Substitutions in an antibody Fv directed at a VapC family toxin

The target is a type II toxin-antitoxin system VapC family toxin from Haliscomenobacter sp.

Target sequence, possibly one domain of the protein: MSGRRLLLDSNIIIYVAKKQLDPGGFIQPEDELFISDISYMETLGYPFSDENEKRETTAILDVLFRFSIEESIVQKVVEIKQQRRIKLPDAIIAATAIVRNCAIVTRNVSDFQNFAGLVVINPM

Starting Fv, with heavy (H:) and light (L:) chains each numbered sequentially: VH: QVQLVQSGAEMKKPGASVKVSCKASGYIFLLYDIHWVRQAPGQGLEWMGWIFWPNGKTNYAQKFQDWVTMTRDTSINTAYMELRLRSDDTAVYYCARSPLTRRQRKFQDWGQGTLVTVSS VL: DIQMTQSPSFLSASVGDRVTITCRASQGISNFLAWYQQKPGKAPKLLIYAASSLQRGVPSRFGGSGSGTEFTLTISSLQPEDFATYYCQQTYDYRFTFGPGTKVEIK

The predicted pose of the binder on its target:
């Protein structure tokens, strides 16, 4: 089974919920879908004013496997921040993707460039 | 609170086709597969295939590969299963919904079933 | 294809009995197994997913266990509404094979 392992950034989930991004355009049924703890918190904390968008967001999160920030990810974050000036949330996302062998799906490719072996996908 | 409502019973002859619909209410088809499962009288459950709601990609059981077509219409939240019928295809045909994620795949929502009777 | 078998095919039991149904896969499927209950004339109802996870709203007398190739469904104290046919289903690959079913009948 040759599906990809995709770590979704919070903005991607929000855009799908707002119908600003068609999930059929970048997700295949064989893909495994993940979210980091930090992106999960950012997504749930988003101030939706439309109850349908909030409901859709919850439904999306329910199908994602959530990665906890475990010790291996903590150590990777420390390593990344020693090598690069990067915001802590982005460092957590990059560390999670590296440790868990995922591609990052994000609109902000520049935030994750120059990481060896890290695949970054902009579906927009 | 998802309900899957299927079209009504059909009586057909061998060589005809049947198109069974499965309409979702109270929930948006997003990041889910719709599966079709049949059950001949007195027999067990037989998986036929699935359709990936977001882009319409399909995967059919090999037995049905040349006989079944699964489609969906996102504007009315409806999935379809069309089958070219043979005399041994009398069965109840169910649609079921499963989350995309492999670790939690489960057919948690089922339609009520559609009896298709094939008689010569 | 991954073949699924169940034993027993039929089981006669009394209210209050502990019931155990076994499901076997022809290859390792990790914990990717679901259990369903079906009553005559009704659609199947999900009981257990991921081998041991109880679906919301399912009574706690139902339990699942196993991994790899052998799995069990247990009903700790059989109730009148539990007389039904039970199916296992592998969810490991994209072909979702069902077991042949186990009918639980009143003694």
């Amino acid at each position: 089974m040759s599906g990809r392992r995709l770590l979704l950034d919070s903005n991607i989930i929000i855009y799908v919920a707002k119908k600003q991004l068609d999930p059929g355009g970048f997700i295949q049924p064989e893909d495994e879908l993940f979210i980091s703890d930090i992106s999960y918190m950012e997504t749930l904390g988003y101030p939706f004013s439309d109850e349908n968008e909030k409901r859709e967001t919850t439904a999306i999160l329910d199908v994602l496997f959530r990665f906890s920030i475990e010790e291996s990810i903590v150590q990777k974050v420390v390593e990344i921040k020693q090598q690069r000036r990067i915001k802590l949330p982005d460092a957590i996302i990059a560390a999670t993707a590296i440790v868990r062998n995922c591609a990052i799906v994000t609109r902000n490719v520049s935030d994750f460039q120059n990481f060896a072996g890290l695949v970054v996908i902009n579906p927009m | 609170q998802v309900q899957l409502v299927q079209s009504g019973a059909e009586m057909k002859k061998p060589g005809a086709s049947v198109k069974v619909s499965c309409k979702a209410s109270g929930y948006i088809f997003l990041l889910y597969d719709i599966h079709w499962v049949r059950q001949a009288p007195g027999q067990g459950l037989e998986w036929m295939g699935w359709i990936f709601w977001p882009n319409g990609k399909t995967n059919y059981a090999q037995k049905f590969q040349d006989w079944v077509t699964m489609t969906r219409d996102t504007s009315i939240n409806t999935a379809y299963m069309e089958l070219r019928l043979r005399s041994d295809d009398t069965a109840v045909y169910y649609c079921a919904r499963s989350p995309l994620t492999r670790r939690q795949r489960k057919f948690q929502d089922w339609g009520q079933g559609t009896l298709v009777t094939v008689s010569s | 294809d991954i073949q699924m078998t169940q034993s027993p095919s039929f089981l006669s039991a009394s209210v209050g009995d502990r019931v155990t149904i076994t499901c076997r896969a022809s290859q390792g499927i990790s914990n990717f197994l679901a259990w369903y209950q079906q009553k005559p004339g009704k659609a199947p109802k999900l009981l257990i997913y991921a081998a041991s996870s109880l679906q919301r709203g399912v009574p706690s007398r139902f339990g699942g266990s196993g991994s790899g190739t052998e799995f069990t469904l247990t009903i700790s104290s059989l109730q009148p509404e539990d007389f039904a046919t039970y199916y296992c289903q592998q969810t490991y690959d994209y072909r979702f094979t069902f077991g042949p079913g186990t009918k639980v009948e009143i003694k």

Every structure and every effect on binding described here comes from computation, not from an experiment.

Variant 1. Changing H:Lys57 to Val in CDR-H2 is likely a setback relative to the starting design, which serves as the baseline. The lysine rests against Pro29 in a target loop and forms a salt bridge with the neighboring Glu30. Valine still meets the proline, but it is short and uncharged, so the bridge disappears. Contacts also shift elsewhere, though the lost charge pair is the simplest explanation. The lysine stays.

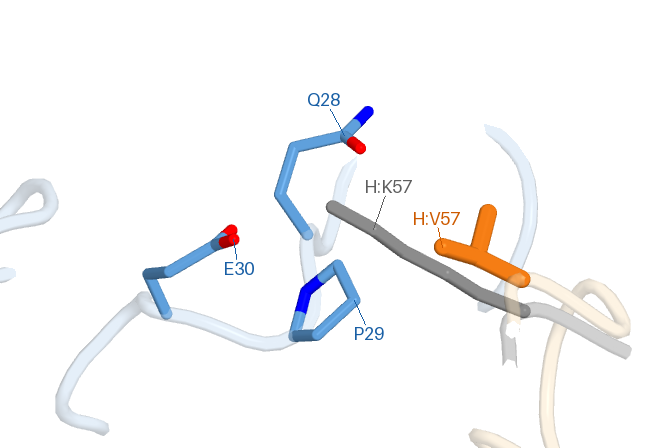
H:Lys57 to Val, with the old side chain in gray, the new one in orange, and target Gln28, Pro29 and Glu30 in blue. In every panel, a dashed line is a polar contact in that particular model; a bond that most other predictions lack is treated as absent in the text.

Variant 2. H:Leu30 to Phe in CDR-H1, with L:Tyr94 to Val in CDR-L3: predicted binding holds steady versus the baseline. Phenylalanine covers the same hydrophobic patch as leucine, formed by target Val16, Pro23 and Ile60. The valine remains beside target Glu30 and trades Met1 for Pro29. Both sites seem to tolerate a change in size, although opposing effects could be cancelling out. Neither substitution is kept.

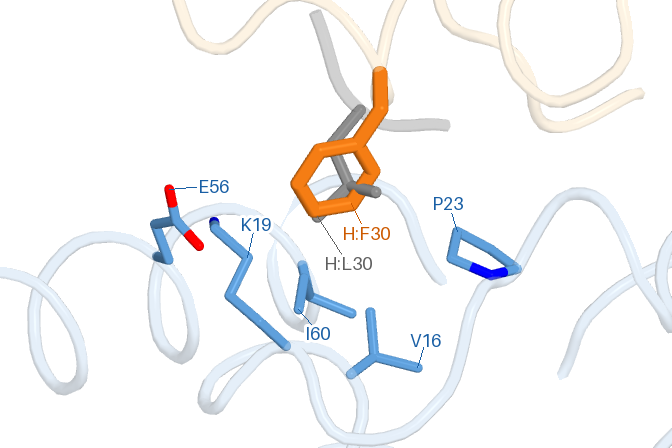
H:Leu30 to Phe, with target Val16, Lys19, Pro23, Glu56 and Ile60.

Variant 3. With H:Leu31 to Ile in CDR-H1, plus H:Asn55 to Leu and H:Lys57 to His in CDR-H2, predicted affinity for the target falls sharply. In the baseline, H:Leu31 nestles among target Leu33, Ile60 and Val63, H:Asn55 hydrogen-bonds to target Gln28, and H:Lys57 pairs with target Glu30. The variant cannot be placed reliably on the target, so its contacts are unknown. A leucine side chain cannot hydrogen-bond and histidine is mostly uncharged, which may contribute, but no single substitution can be blamed. All are discarded.

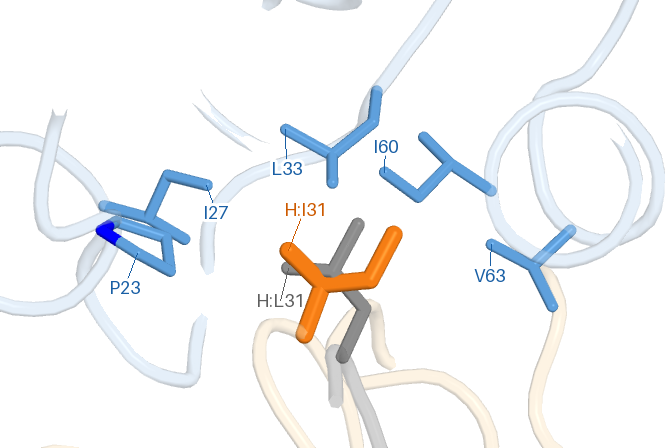
H:Leu31 to Ile, with target Pro23, Ile27, Leu33, Ile60 and Val63.

Variant 4. The changes are H:Asn55 to Gln and L:Tyr94 to Asp, and the computed verdict is that they destabilize binding. Glutamine preserves the hydrogen bond to target Gln28 but loses the close fit against Gly24. Aspartate gives up the tyrosine's contacts with target Met1 and Glu30, perhaps because the glutamate repels it. Either substitution could be responsible, and the baseline stands.

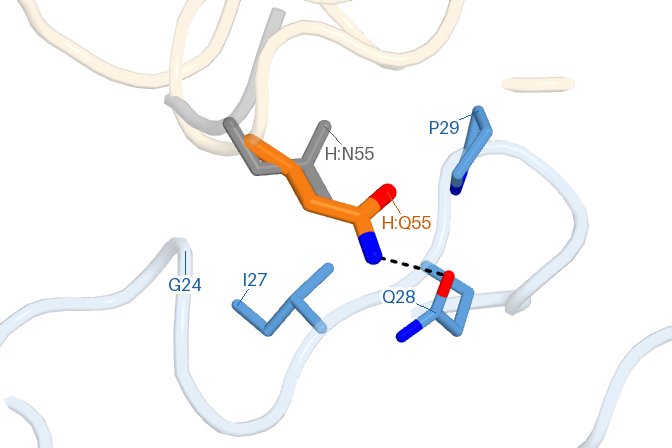
H:Asn55 to Gln, with target Gly24, Ile27, Gln28 and Pro29.

Variant 5. H:Asp33 to Phe, within CDR-H1, is predicted to favor binding to the target. The aspartate only grazes target Pro29, whereas phenylalanine sits firmly against it, joining H:Trp50 and H:Phe52. Aromatic rings pair well with the nonpolar ring of proline, while a carboxylate is costly to shield from water, which probably explains the gain. H:Thr101 also picks up a hydrogen bond to the backbone of target Val63. This variant becomes the baseline.

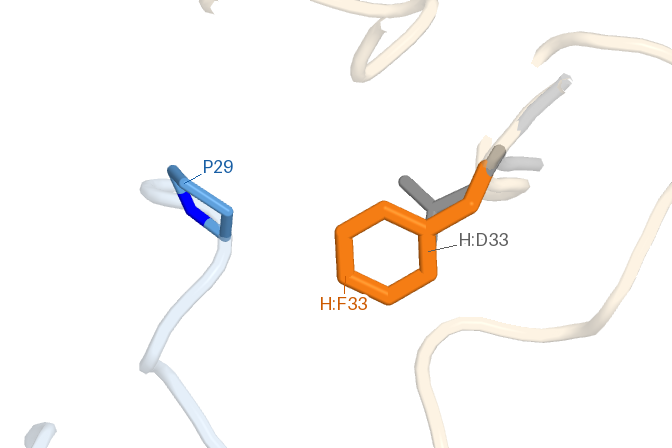
H:Asp33 to Phe, with target Pro29.

Variant 6. What H:Asn55 to Gln does on its own is reduce predicted binding. As in variant 4, the hydrogen bond to target Gln28 survives and the contact with Gly24 goes. Glutamine carries the same amide on a longer side chain, so reach appears to matter against this loop. The result also means that the loss in variant 4 need not have come from L:Asp94. The asparagine is retained.

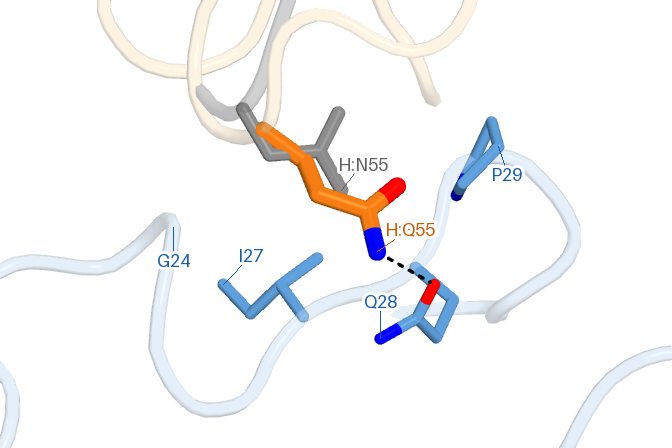
H:Asn55 to Gln, beside target Gly24, Ile27, Gln28 and Pro29.

Variant 7. Combining H:Ile28 to Phe in CDR-H1, H:Thr101 to Asn in CDR-H3 and L:Tyr94 to Phe is likely an improvement. H:Ile28 has no lasting contact in the baseline, and its replacement just brushes Glu56 on a target helix. H:Asn101 lightly meets target Val63, Leu64 and Phe65, where threonine bonded to the Val63 backbone. L:Phe94 keeps target Glu30 and adds Pro29, while H:Tyr27 leaves target Ala59. Another ring against the proline is a plausible benefit, but the credit cannot be divided. All three substitutions enter the baseline.

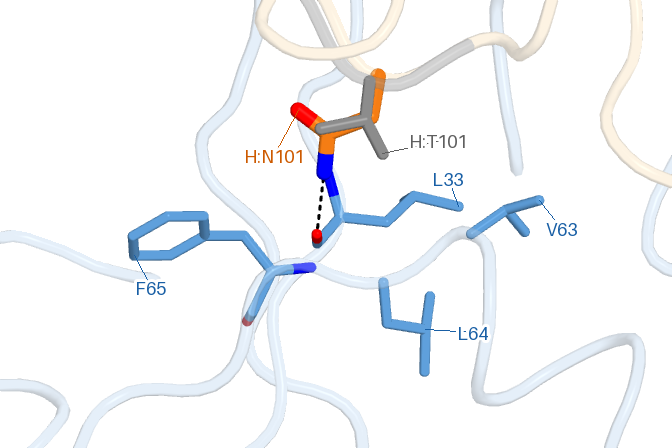
H:Thr101 to Asn, with target Leu33, Val63, Leu64 and Phe65.

Variant 8. H:Tyr27 to Phe in CDR-H1: modelled binding stays about level with the baseline. The tyrosine leans on Arg55 in the target helix and hydrogen-bonds to it, while phenylalanine, lacking the hydroxyl, makes no persistent contact. That interaction apparently adds little, perhaps because water can satisfy the arginine just as well. The substitution is not adopted.

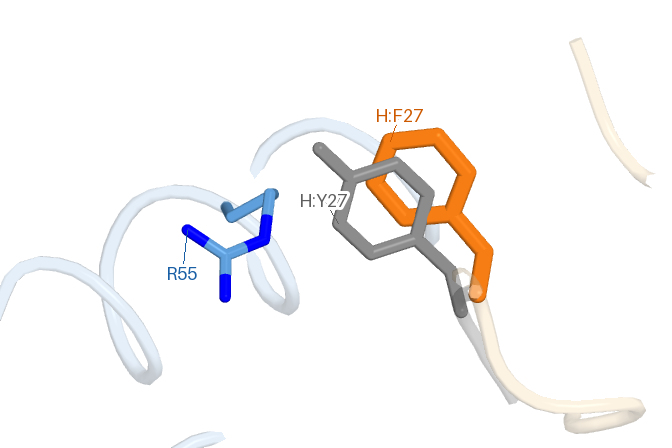
H:Tyr27 to Phe, with target Arg55.

Variant 9. With H:Leu100 to Ile and H:Lys106 to Tyr, both in CDR-H3, computed affinity for the target increases. Isoleucine stays against Leu33 on a target strand but lets go of Pro29. Neither lysine nor tyrosine at H:106 engages the target consistently, and H:Asn101 settles more closely on target Val63. These contacts do not clearly explain the gain, which might reflect a change in the shape of the binder's loop. The pair is carried forward into the baseline.

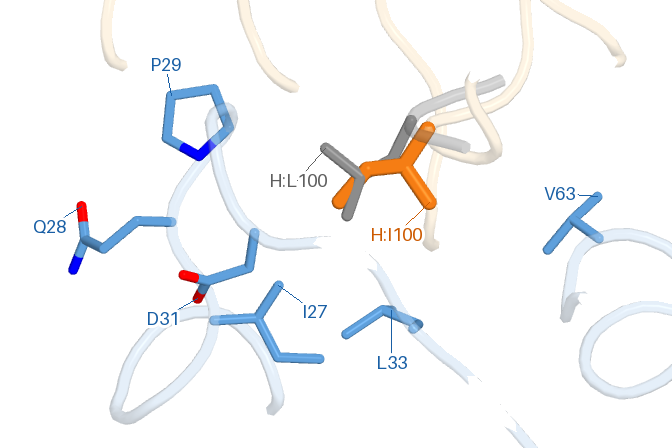
H:Leu100 to Ile, with target residues including Pro29, Leu33 and Val63.

Variant 10. The change is H:Pro54 to Ala in CDR-H2, and it is predicted to be destabilizing for binding. Both residues merely skim target Asp22, Pro23 and Gly24. Farther away, L:Phe94 loses target Pro29 and H:Gln104 gains contact with target Val63. Proline restricts the backbone, so it may help hold CDR-H2 in shape, but the local contacts offer no explanation. The baseline keeps its proline.

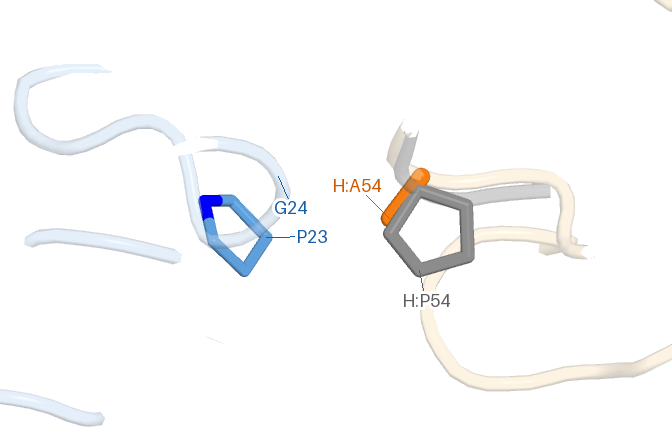
H:Pro54 to Ala, with target Pro23 and Gly24.

Variant 11. H:Pro54 to Ala, together with H:Arg103 to Pro in CDR-H3 and L:Asp93 to Ser in CDR-L3, is expected to disfavor binding. Alanine again skims the target loop, H:Pro103 retains only a trace of the arginine's contact with target Phe65, and L:93 has no stable partner on the target in either form. H:Asn101 shifts from target Val63 toward Leu33, bonding to its backbone. The alanine is unfavorable alone, so the effect of its companions remains unclear. None is kept.

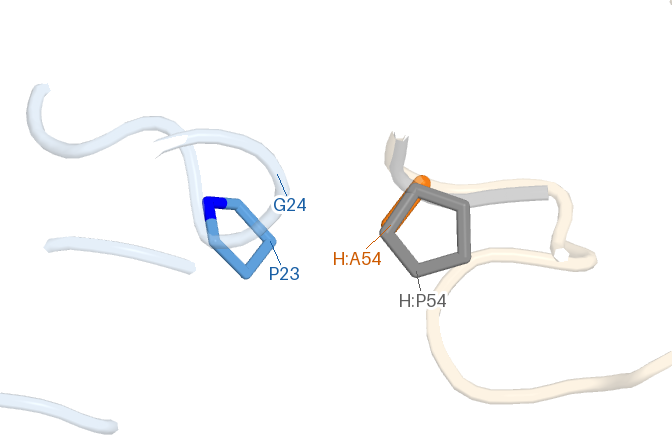
H:Pro54 to Ala, beside target Pro23 and Gly24.

Variant 12. What L:Phe32 to Tyr does, basically, is leave predicted binding as it was. This CDR-L1 position makes no sustained contact before or after, so the added hydroxyl presumably finds nothing on the target to bond with. The baseline is unchanged.

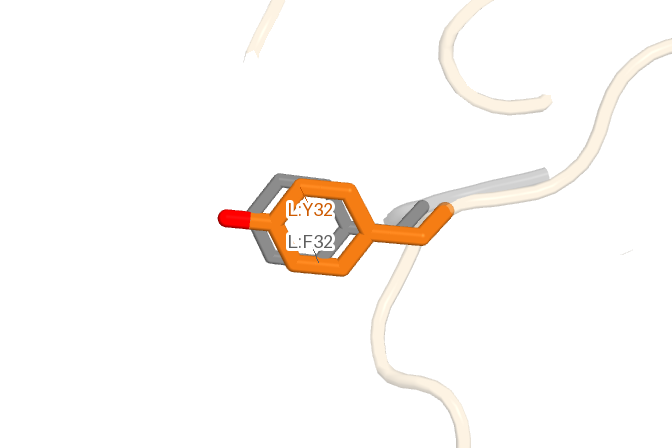
L:Phe32 to Tyr, with no target residue near enough to be drawn.

Variant 13. L:Thr91 to Tyr in CDR-L3 is likely a wash. Even the much larger side chain finds no regular contact with the target. Elsewhere, H:Tyr27 comes to rest on target Glu56 and H:Asn101 loses a hydrogen bond to the target's Val63 backbone, shifts that may offset each other. The threonine stays.

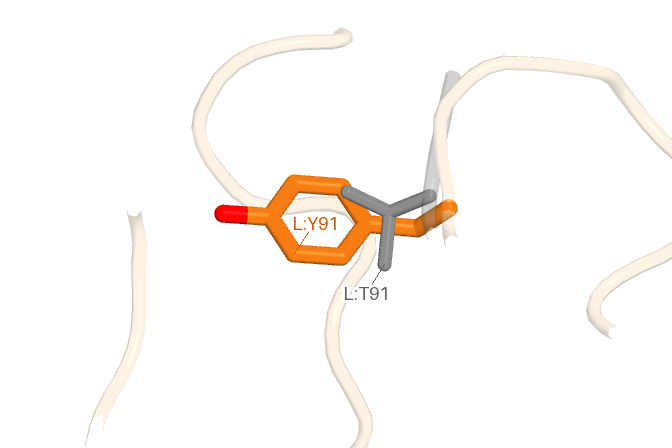
L:Thr91 to Tyr, with no target residue close enough to appear.

Variant 14. With H:Trp53 to Pro and H:Pro54 to Ser in CDR-H2, plus H:Arg103 to Pro, predicted affinity is roughly maintained. H:53 has no firm target contact either way, and the serine grazes the same loop as the proline did. CDR-H3 loses contacts with target Asp62, Val63 and Phe65, while H:Phe28 gains target Val16 and Ile60 and H:Leu31 gains target Ile27. The new hydrophobic contacts may balance the losses, and H:Pro53 might restore stiffness removed next door. These substitutions are left out.

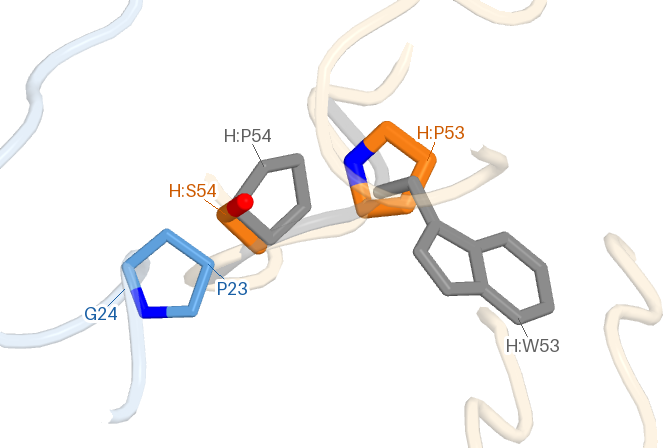
H:Pro54 to Ser and H:Trp53 to Pro, with target Pro23 and Gly24.

The best design overall is variant 9, which has a confidently modelled interface and is predicted to bind far better than the starting Fv. It carries H:Ile28 to Phe, H:Asp33 to Phe, H:Leu100 to Ile, H:Thr101 to Asn, H:Lys106 to Tyr and L:Tyr94 to Phe.

Final sequence: VH: QVQLVQSGAEMKKPGASVKVSCKASGYFFLLYFIHWVRQAPGQGLEWMGWIFWPNGKTNYAQKFQDWVTMTRDTSINTAYMELRLRSDDTAVYYCARSPINRRQRYFQDWGQGTLVTVSS VL: DIQMTQSPSFLSASVGDRVTITCRASQGISNFLAWYQQKPGKAPKLLIYAASSLQRGVPSRFGGSGSGTEFTLTISSLQPEDFATYYCQQTYDFRFTFGPGTKVEIK

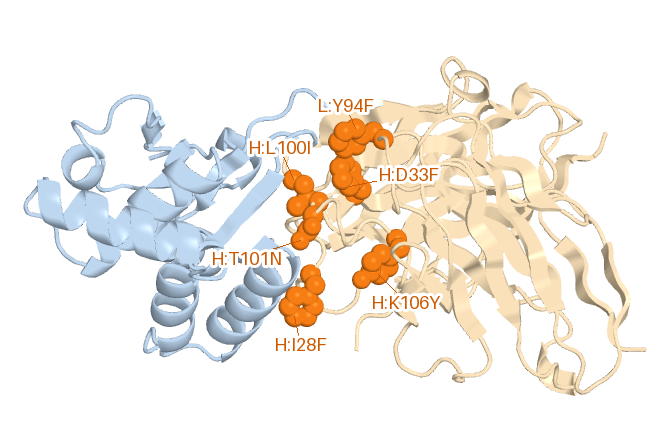
The whole final complex, with the target in pale blue, the binder in pale orange, and side chains that differ from the start as orange spheres.

Against this target, the predictions favor a binder that surrounds the target's Pro29 with aromatic side chains, here H:Phe33, H:Trp50, H:Phe52 and L:Phe94. Only H:Phe33 has its benefit isolated by a single substitution. Along the same target loop, they favor the short amide of H:Asn55 by Gly24 and Gln28. They also prefer lysine to valine at H:57, although its salt bridge is absent from the final model.

The target's nonpolar surface around Leu33, Ala59, Ile60 and Val63 is met by hydrophobic and aromatic residues: H:Phe28, H:Leu30, H:Leu31, H:Tyr32, H:Pro99 and H:Ile100. Beside them, the amides of H:Asn101 and H:Gln104 bond to the target backbone at Val63 and Asp62, and H:Arg103 lies against target Phe65.

The predictions argue against lengthening H:Asn55 to glutamine, replacing H:Pro54 with alanine, or leaving an acidic side chain at H:33. They show no advantage from tyrosine at L:32 or L:91, where it fails to engage the target.